An arginine on a surface loop is the most distinctive residue of this site, a long, charged side chain in a patch otherwise rich in alanine and proline. The target is an MPN domain-containing protein from unclassified Acidobacteriota, possibly just one domain of it, and the binder is a nanobody. Every structure and every change in binding here is computed from modelled interfaces, and none is measured.

The target: MASPAERHDAARLRTAPFVLPSALRQAMVAHARAAAPIECCGLLVGVGRRVMSLVPMRNVVESPTRFRIDDRAHIALQRALRATPALSIVGVYHSHPTGPSRPSPTDIAEAHYRGWLHVIVSLAGRPRVRGFVIEDGRAWPARLCTSDRAAGDG

The starting nanobody: EVQLVESGGGLVQAGGSLRLSCAASGRTSSIYSMGWFRQAPGKERTFVARITWSGGRTYYADSVKGRFTISRDNAKNTVYLQMNSLKPEDTAIYYCAARALNELGADQYYWGQGTQVTVSS

Structure prediction before any mutation:
């Protein structure tokens, strides 16, 4: 079992903010609306906990309740990022066209990358954008800030 | 780049019909779906109908199911929206949309300039 110090460090990392600028949240909502009634999805590119750009991806299963990013497109992005070593894939987003802004049990079961930001865009009613870290079969809410000043001690 | 040109909008009485057309031009070989969205005054743009290029699978908003039919002519890179039993609530600017993949495989979407549909009571 994890020691008290290890549990404290894990909790602190899960509560540390991610930076997701308002323009990128708006771009996610636009993608979700363009893909509806099918779930949209895409990858988040940035540095550490700061998201700097979105890479919208096709949902190859074309489902209103499930998503899958084409493996070739994922690999192509990884290769393209080799030219800019400071950037990496830091997370994933997808939409729930009619469901809430929470990860489904399937979303949790299929999350395989530790430390990634998972963003859920719900179009049920007024659009909502929420972030999560998914690890060890659980989802933890992630604090989202719009800029480094809001995320840091400023 | 992909350009989309809508046509077929206009003024019609409730209960009437209109057929919208949207022609795609430019780099069209990577288009995988096309569809229609609409925006009423003071409202957000909302989904109406979509058709996939391969397989011709169609999707409709609940508010238009049974009244609207989307179809395609792949040889002309054109989609059509047949709108029957029109209601005043259908009044909006109708936008054609296309989704395509770029060279990286990233999902790209394109919009037309819109065509006005006005349904009078």
């Amino acid at each position: 079992m994890a020691s008290p110090a290890e549990r404290h460090d894990a909790a602190r990392l899960r509560t540390a903010p991610f930076v997701l600028p308002s323009a990128l949240r708006q771009a996610m909502v636009a993608h979700a609306r363009a893909a509806a009634p099918i779930e949209c999805c895409g990858l988040l590119v940035g540095v550490g906990r700061r998201v700097m750009s979105l890479v919208p991806m096709r949902n190859v299963v074309e489902s209103p309740t499930r998503f899958r990013i084409d493996d070739r497109a994922h690999i192509a992005l990884q290769r393209a990022l080799r030219a800019t070593p400071a950037l990496s894939i830091v997370g994933v987003y997808h939409s729930h066209p009619t469901g809430p802004s929470r990860p489904s049990p399937t979303d949790i079961a299929e999350a395989h990358y530790r430390g990634w930001l998972h963003v859920i865009v719900s179009l049920a009613g007024r659009p909502r954008v929420r972030g999560f870290v998914i690890e060890d079969g659980r989802a933890w809410p992630a604090r989202l800030c719009t800029s480094d000043r809001a995320a840091g001690d400023g | 780049e992909v350009q989309l040109v809508e046509s077929g909008g206009g003024l019609v009485q409730a209960g009437g019909s209109l057929r919208l057309s949207c022609a795609a031009s430019g780099r069209t070989s990577s288009i995988y779906s096309m569809g229609w969205f609409r925006q009423a005054p003071g409202k957000e743009r909302t989904f109406v109908a979509r058709i996939t290029w391969s397989g011709g699978r169609t999707y409709y908003a609940d508010s238009v199911k049974g009244r609207f039919t989307i179809s395609r002519d792949n040889a002309k890179n054109t989609v059509y929206l047949q709108m029957n039993s029109l209601k005043p609530e259908d009044t909006a600017i109708y936008y054609c949309a296309a989704r395509a993949l770029n060279e990286l495989g990233a999902d790209q979407y394109y919009w037309g300039q819109g065509t006005q549909v006005t349904v009078s009571s």

Numbering runs sequentially along each chain, with no antibody scheme. The arginine is the target's Arg58, and the binder's Tyr32 rests against it. The binder's framework and CDR2 cover the target's Arg33 to Ile38, while CDR3 reaches His31, Pro56, Met57 and the helix bearing Ala76 and Leu77. Each step makes one swap in the incumbent, the best design so far, and is judged against it.

## Tyr109 in CDR3

Following Tyr109→Gln, how does the binder compare with the starting design? It is predicted to bind better, and becomes the incumbent.

The tyrosine lies against the target's His31 and Ala34, while glutamine keeps only Ala34. Elsewhere, the binder's Thr52 now meets the target's Glu62, and Tyr59 hydrogen-bonds to that residue's backbone, though Arg50 loses its bond to the target's Ala35. Perhaps the slimmer side chain lets the nanobody settle toward Glu62.

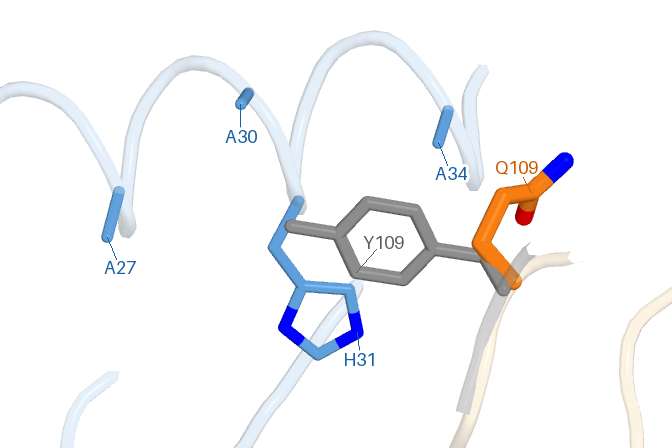
Tyr109→Gln beside the target's His31 and Ala34, with the old side chain gray, the new one orange and target residues blue. Dashes in these pictures mark polar contacts in a single prediction; only those that persist from model to model count as bonds in the text.

## Arg50 in CDR2

If you try Arg50→Asp, what would you anticipate? The prediction is a steep decline.

The arginine hydrogen-bonds to the backbone of the target's Ala34 and Ala36 and leans on Ala35. With aspartate, no reliable binding pose emerges. Backbone carbonyls need a hydrogen-bond donor, and a short acid can neither reach far nor donate.

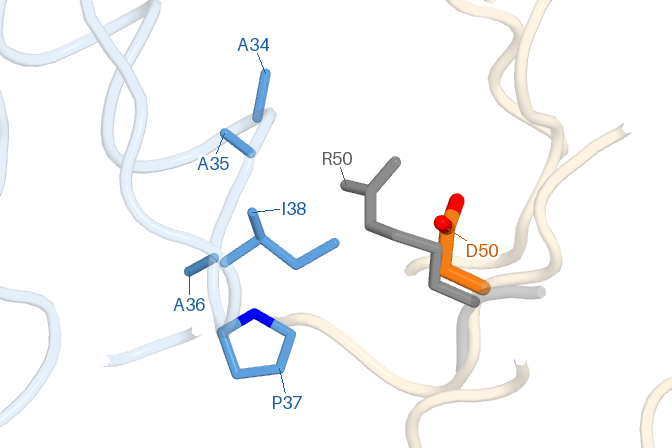
Arg50→Asp beside the target's Ala34 to Ile38.

## Leu104 in CDR3

Where does the Leu104→Ile variant land relative to the incumbent? On par in predicted binding, so leucine stays.

Leucine sits against the target's Ala76, whereas isoleucine only grazes Ala73, Ala76 and Leu77. This nonpolar helix face seems to accept either isomer.

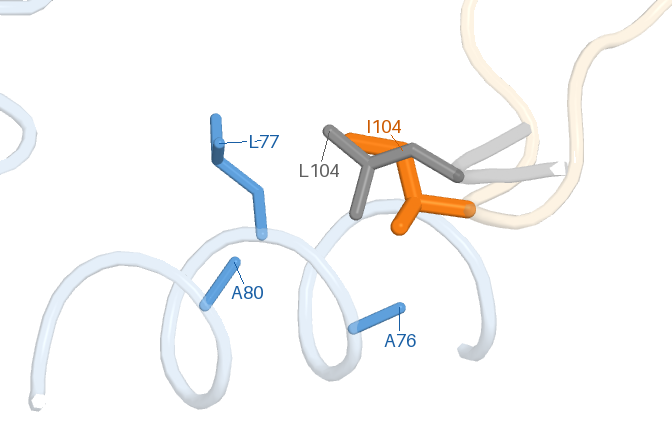
Leu104→Ile near the target's Ala76, Leu77 and Ala80.

## Tyr59 in CDR2

Which direction does predicted binding move with Tyr59→Lys? Sharply downward.

Tyrosine does double duty, covering the target's Pro37 and Ile38 while hydrogen-bonding to the backbone of Glu62. The lysine variant has no dependable pose. A flexible, charged chain is probably a poor substitute for a flat ring on that nonpolar surface.

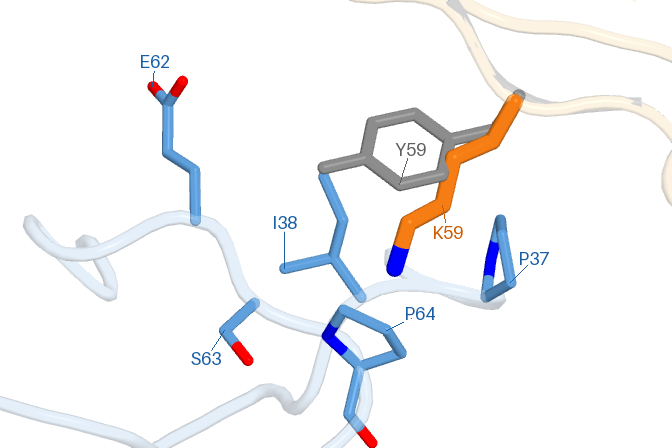
Tyr59→Lys, laid onto the earlier design's pose, near the target's Pro37, Ile38 and Glu62.

## Position 50 again

What effect does Arg50→Met have on affinity? Predicted affinity decreases, and arginine stays.

Methionine finds the target's Ile38 but gives up the backbone bonds to Ala34 and Ala36. It costs less than aspartate did, perhaps because it can still make a nonpolar contact. Both results suggest that arginine's hydrogen bonds matter.

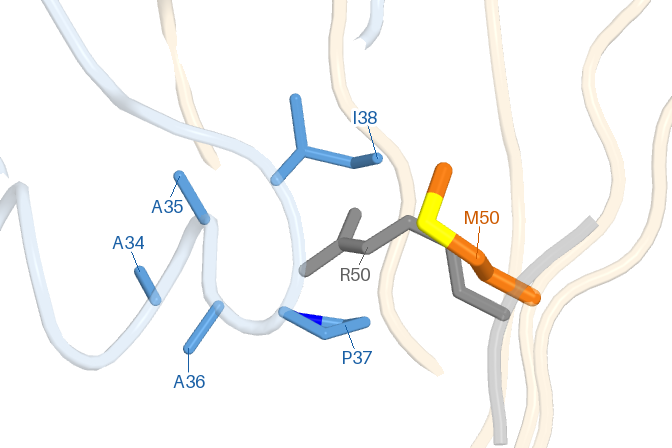
Arg50→Met beside the target's Ala34 to Ile38.

## Ala106 in CDR3

Should Ala106→Phe be avoided? No, it gives predicted binding a large boost, and the incumbent now carries Phe106 along with Gln109.

Alanine only skims the target's Val55, Pro56 and Met57. Phenylalanine settles against Val55, Met57 and Leu77, spanning the gap between a strand and a helix. The likely gain comes from burying hydrophobic surface that a methyl group leaves uncovered.

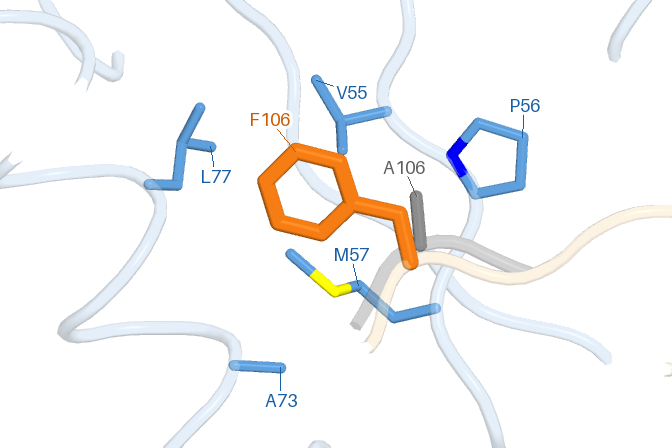
Ala106→Phe among the target's Val55, Pro56, Met57, Ala73 and Leu77.

## Position 104 again

After Leu104→Phe, how does the binder compare with the incumbent? It is predicted to bind worse, so the swap is dropped.

In this incumbent, leucine brushes the target's Ala73 and Ala76, and phenylalanine brushes only Ala76. Such light contacts explain little, but the ring evidently finds nothing to fill. Extra bulk seems useful only where there is room to bury it.

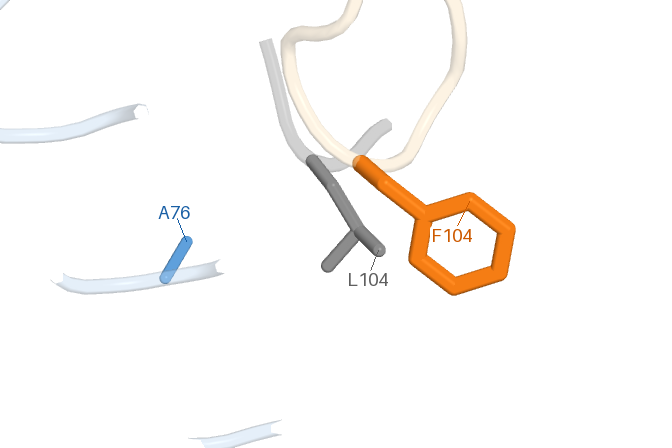
Leu104→Phe next to the target's Ala76.

## Tyr32 in CDR1

What would you expect from Tyr32→Gln? A large decline in computed binding.

Tyrosine lies against the target's Arg58, and with glutamine the binder has no well-defined pose. Aromatic rings make good partners for arginine, offering a broad, electron-rich face to its positive charge. An amide probably cannot stand in for that.

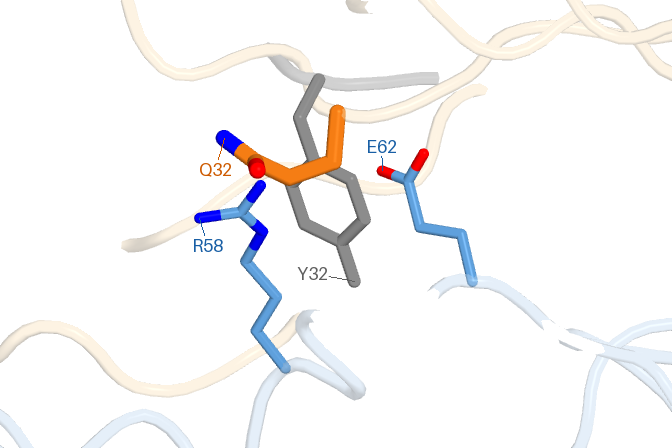
Tyr32→Gln near the target's Arg58 and Glu62.

## Leu101 in CDR3

Where does Leu101→Asn land? Far below the incumbent in predicted binding.

Leucine also presses on the target's Arg58, and the asparagine variant yields no trustworthy pose. The two side chains are similar in size, which points to polarity as the problem. Arginine has a hydrocarbon stem and flat faces that a nonpolar neighbour can cover.

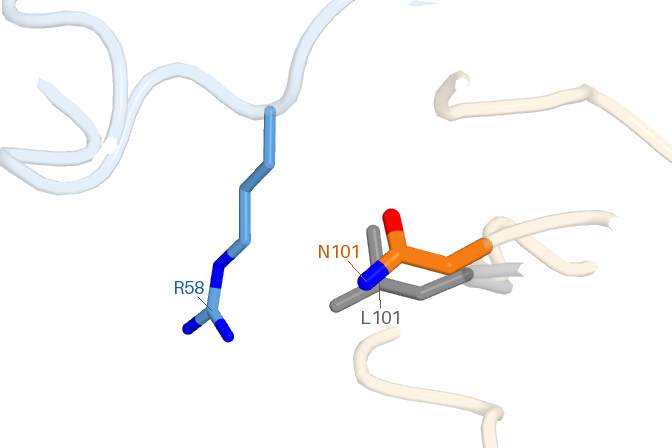
Leu101→Asn, laid onto the earlier design's pose, beside the target's Arg58.

## Thr52 in CDR2

Which way does binding move with Thr52→Ile? Upward in the prediction, and Ile52 joins Gln109 and Phe106 in the incumbent.

Threonine both touches the target's Glu62 and hydrogen-bonds to it. Isoleucine keeps the contact and loses the bond, so the contacts alone do not explain the gain. An exposed hydrogen bond competes with water, and may be worth less than additional nonpolar surface.

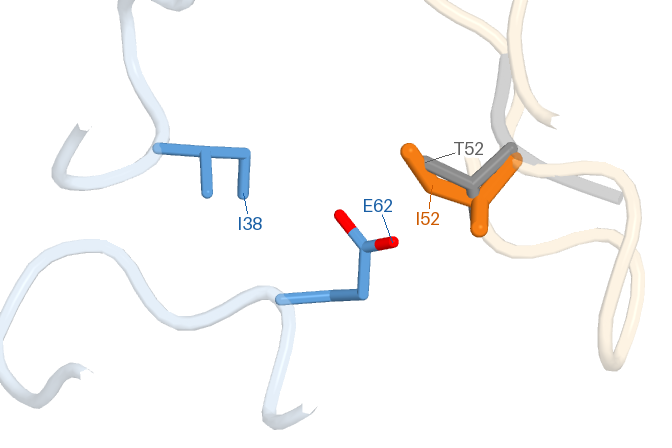
Thr52→Ile near the target's Ile38 and Glu62.

## Position 101 again

How does Leu101→Lys affect affinity? Modelled affinity decreases greatly.

Leucine now makes only glancing contact with the target's Arg58, but lysine brings a positive charge close to it. Repulsion is a plausible part of the cost. Since neutral asparagine also fares badly, losing the hydrophobic side chain probably matters too.

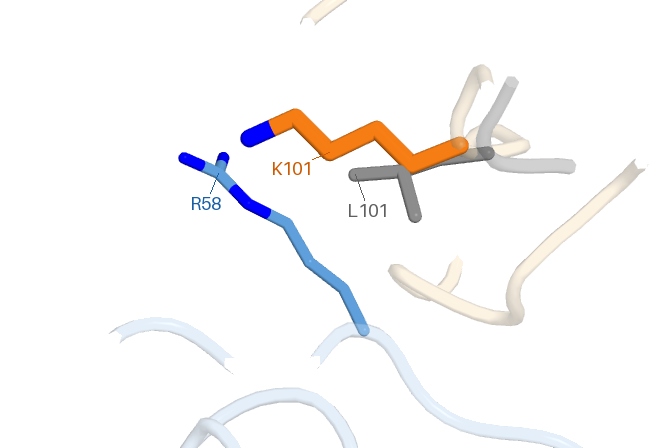
Leu101→Lys beside the target's Arg58.

## Position 59 again

Should Tyr59→Glu be avoided? Yes, predicted binding drops steeply.

The tyrosine's contacts with the target's Pro37, Ile38 and Glu62 backbone give way to no credible pose at all. Both charges have now done badly here, so the common cause is more likely the missing ring and hydroxyl than the sign of the charge.

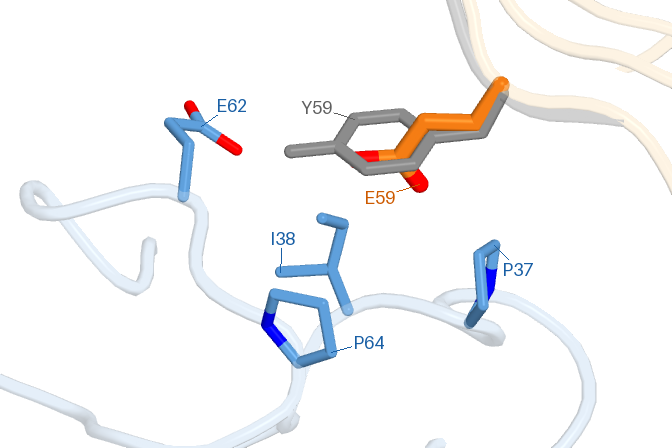
Tyr59→Glu, laid onto the earlier design's pose, near the target's Pro37, Ile38 and Glu62.

## Gly56 in CDR2

Following Gly56→Asp, how does the binder compare? It is predicted to bind comparably, and glycine stays.

Neither residue keeps up a contact with the target, so the new charge presumably faces solvent. The binder's Ile52 picks up the target's Ile38, with no evident benefit.

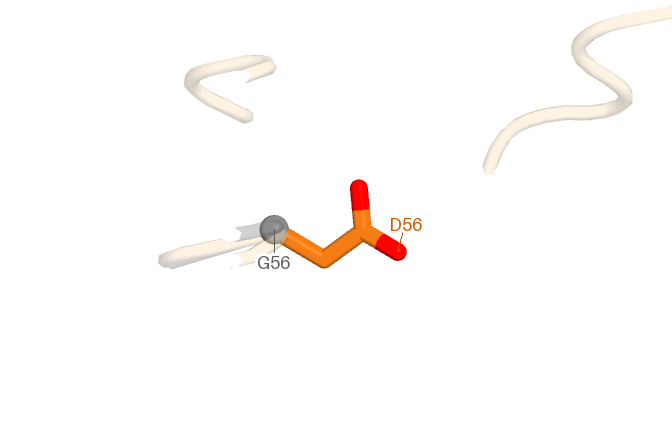
Gly56→Asp, with no target residue close enough to be drawn.

## Ser54 in CDR2

If you try Ser54→Arg, what should happen? Essentially no change is predicted, and the incumbent stands.

Serine has no lasting partner on the target, and even arginine's long reach finds none. This tip of the loop appears to lie outside the working interface.

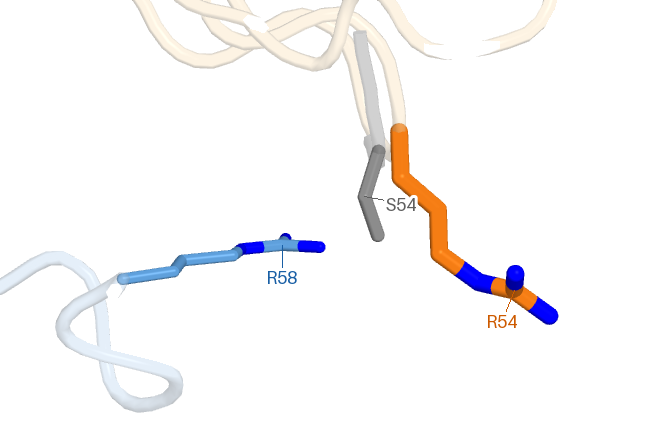
Ser54→Arg, with the target's Arg58 nearby.

## Position 32 again

Where does the Tyr32→Lys variant land? Far below the incumbent, by prediction.

The ring's contact with the target's Arg58 is gone, and the binder finds no convincing pose. A positive charge beside arginine is unlikely to help, but the glutamine result suggests that losing the ring is damaging enough.

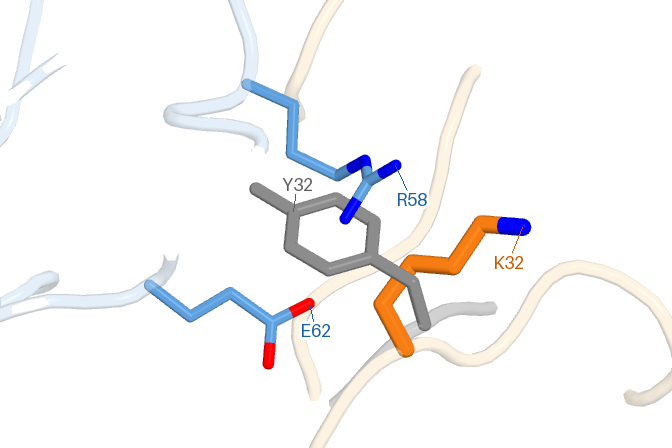
Tyr32→Lys near the target's Arg58 and Glu62.

## Position 52 again

Which direction does predicted binding move with Ile52→Leu? It stays flat, and isoleucine is retained.

Both isomers rest on the target's Glu62. The binder's Phe47 loses touch with the target's Ala36, at no apparent cost. Nonpolar bulk seems to count for more here than the exact branching.

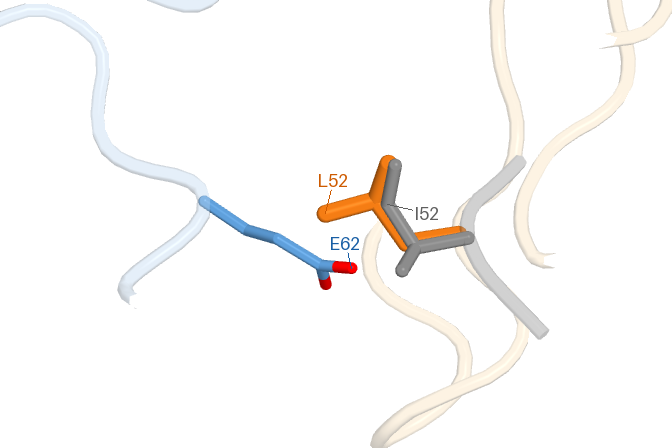
Ile52→Leu beside the target's Glu62.

## Gly105 in CDR3

What does Gly105→Leu do to affinity? It has no discernible effect in the model, so it is not carried forward.

Glycine is just within reach of the target's Met57 and Ala73, while leucine lies against Arg72 and Ala73. The added contact may be too exposed to pay, or may be offset by the loss of glycine's backbone freedom.

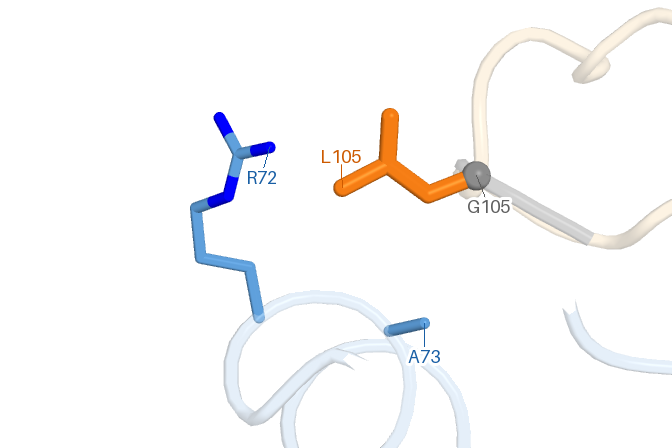
Gly105→Leu beside the target's Arg72 and Ala73.

## Tyr32 revisited

Should Tyr32→Glu be avoided? Yes, computed binding drops a long way.

Glutamate still lies against the target's Arg58, as tyrosine does, but forms no salt bridge despite the opposite charge. With neutral, positive and negative replacements all faring badly, the aromatic ring is the likeliest thing this position needs.

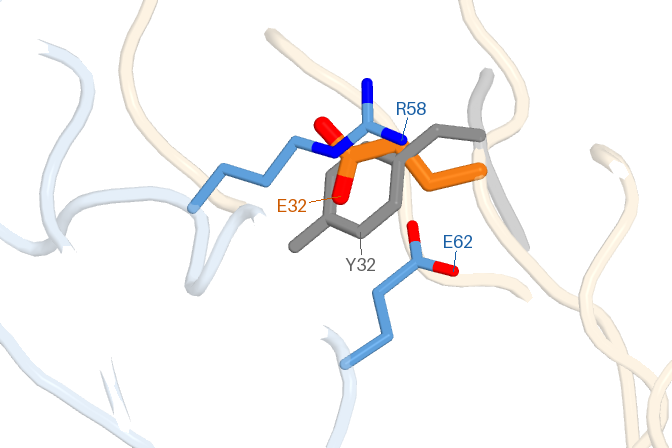
Tyr32→Glu near the target's Arg58 and Glu62.

## The design and its target

The best design overall is Thr52→Ile + Ala106→Phe + Tyr109→Gln. It is predicted to bind far better than the start, and its modelled interface is well defined.

Its sequence: EVQLVESGGGLVQAGGSLRLSCAASGRTSSIYSMGWFRQAPGKERTFVARIIWSGGRTYYADSVKGRFTISRDNAKNTVYLQMNSLKPEDTAIYYCAARALNELGFDQQYWGQGTQVTVSS

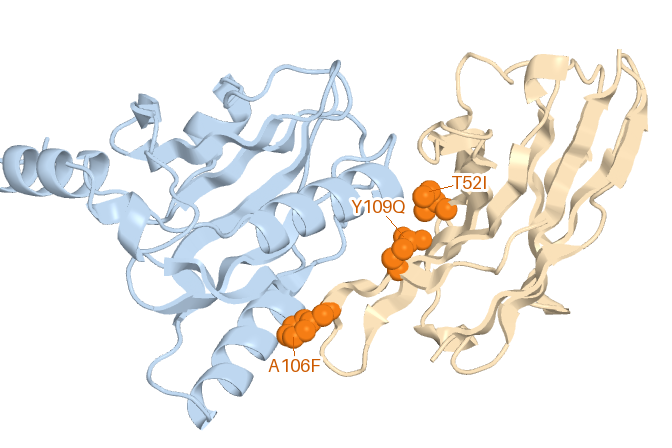
The whole final complex, with the target pale blue, the binder pale orange and the side chains that differ from the start as orange spheres.

So what does this target want from a binder? The predictions favor an aromatic ring at binder position 106, covering the target's Val55, Met57 and Leu77, which brings the largest gain. Around the target's Arg58 they favor Tyr32 and a nonpolar Leu101. They also favor Arg50, bonding to the backbone of the target's Ala34 and Ala36, and Tyr59, lying across its Pro37 and Ile38. Isoleucine or leucine suits positions 52 and 104, and glutamine does better than tyrosine at 109.

Other contacts in the final model go untested by any swap. The binder's Arg99 and Asp107 hydrogen-bond to the target's His31, and Asp107 pairs backbone to backbone with its Pro56. In the framework, Phe37 and Phe47 cover the target's Ala34, Ala36 and Pro37, and Glu44 forms a salt bridge with its Arg33.

The predictions argue against charged or amide replacements at binder positions 32 and 101, charges at 59, giving up the arginine at 50, and a bulky ring at 104. The swaps tried at 54, 56 and 105 offer no predicted gain.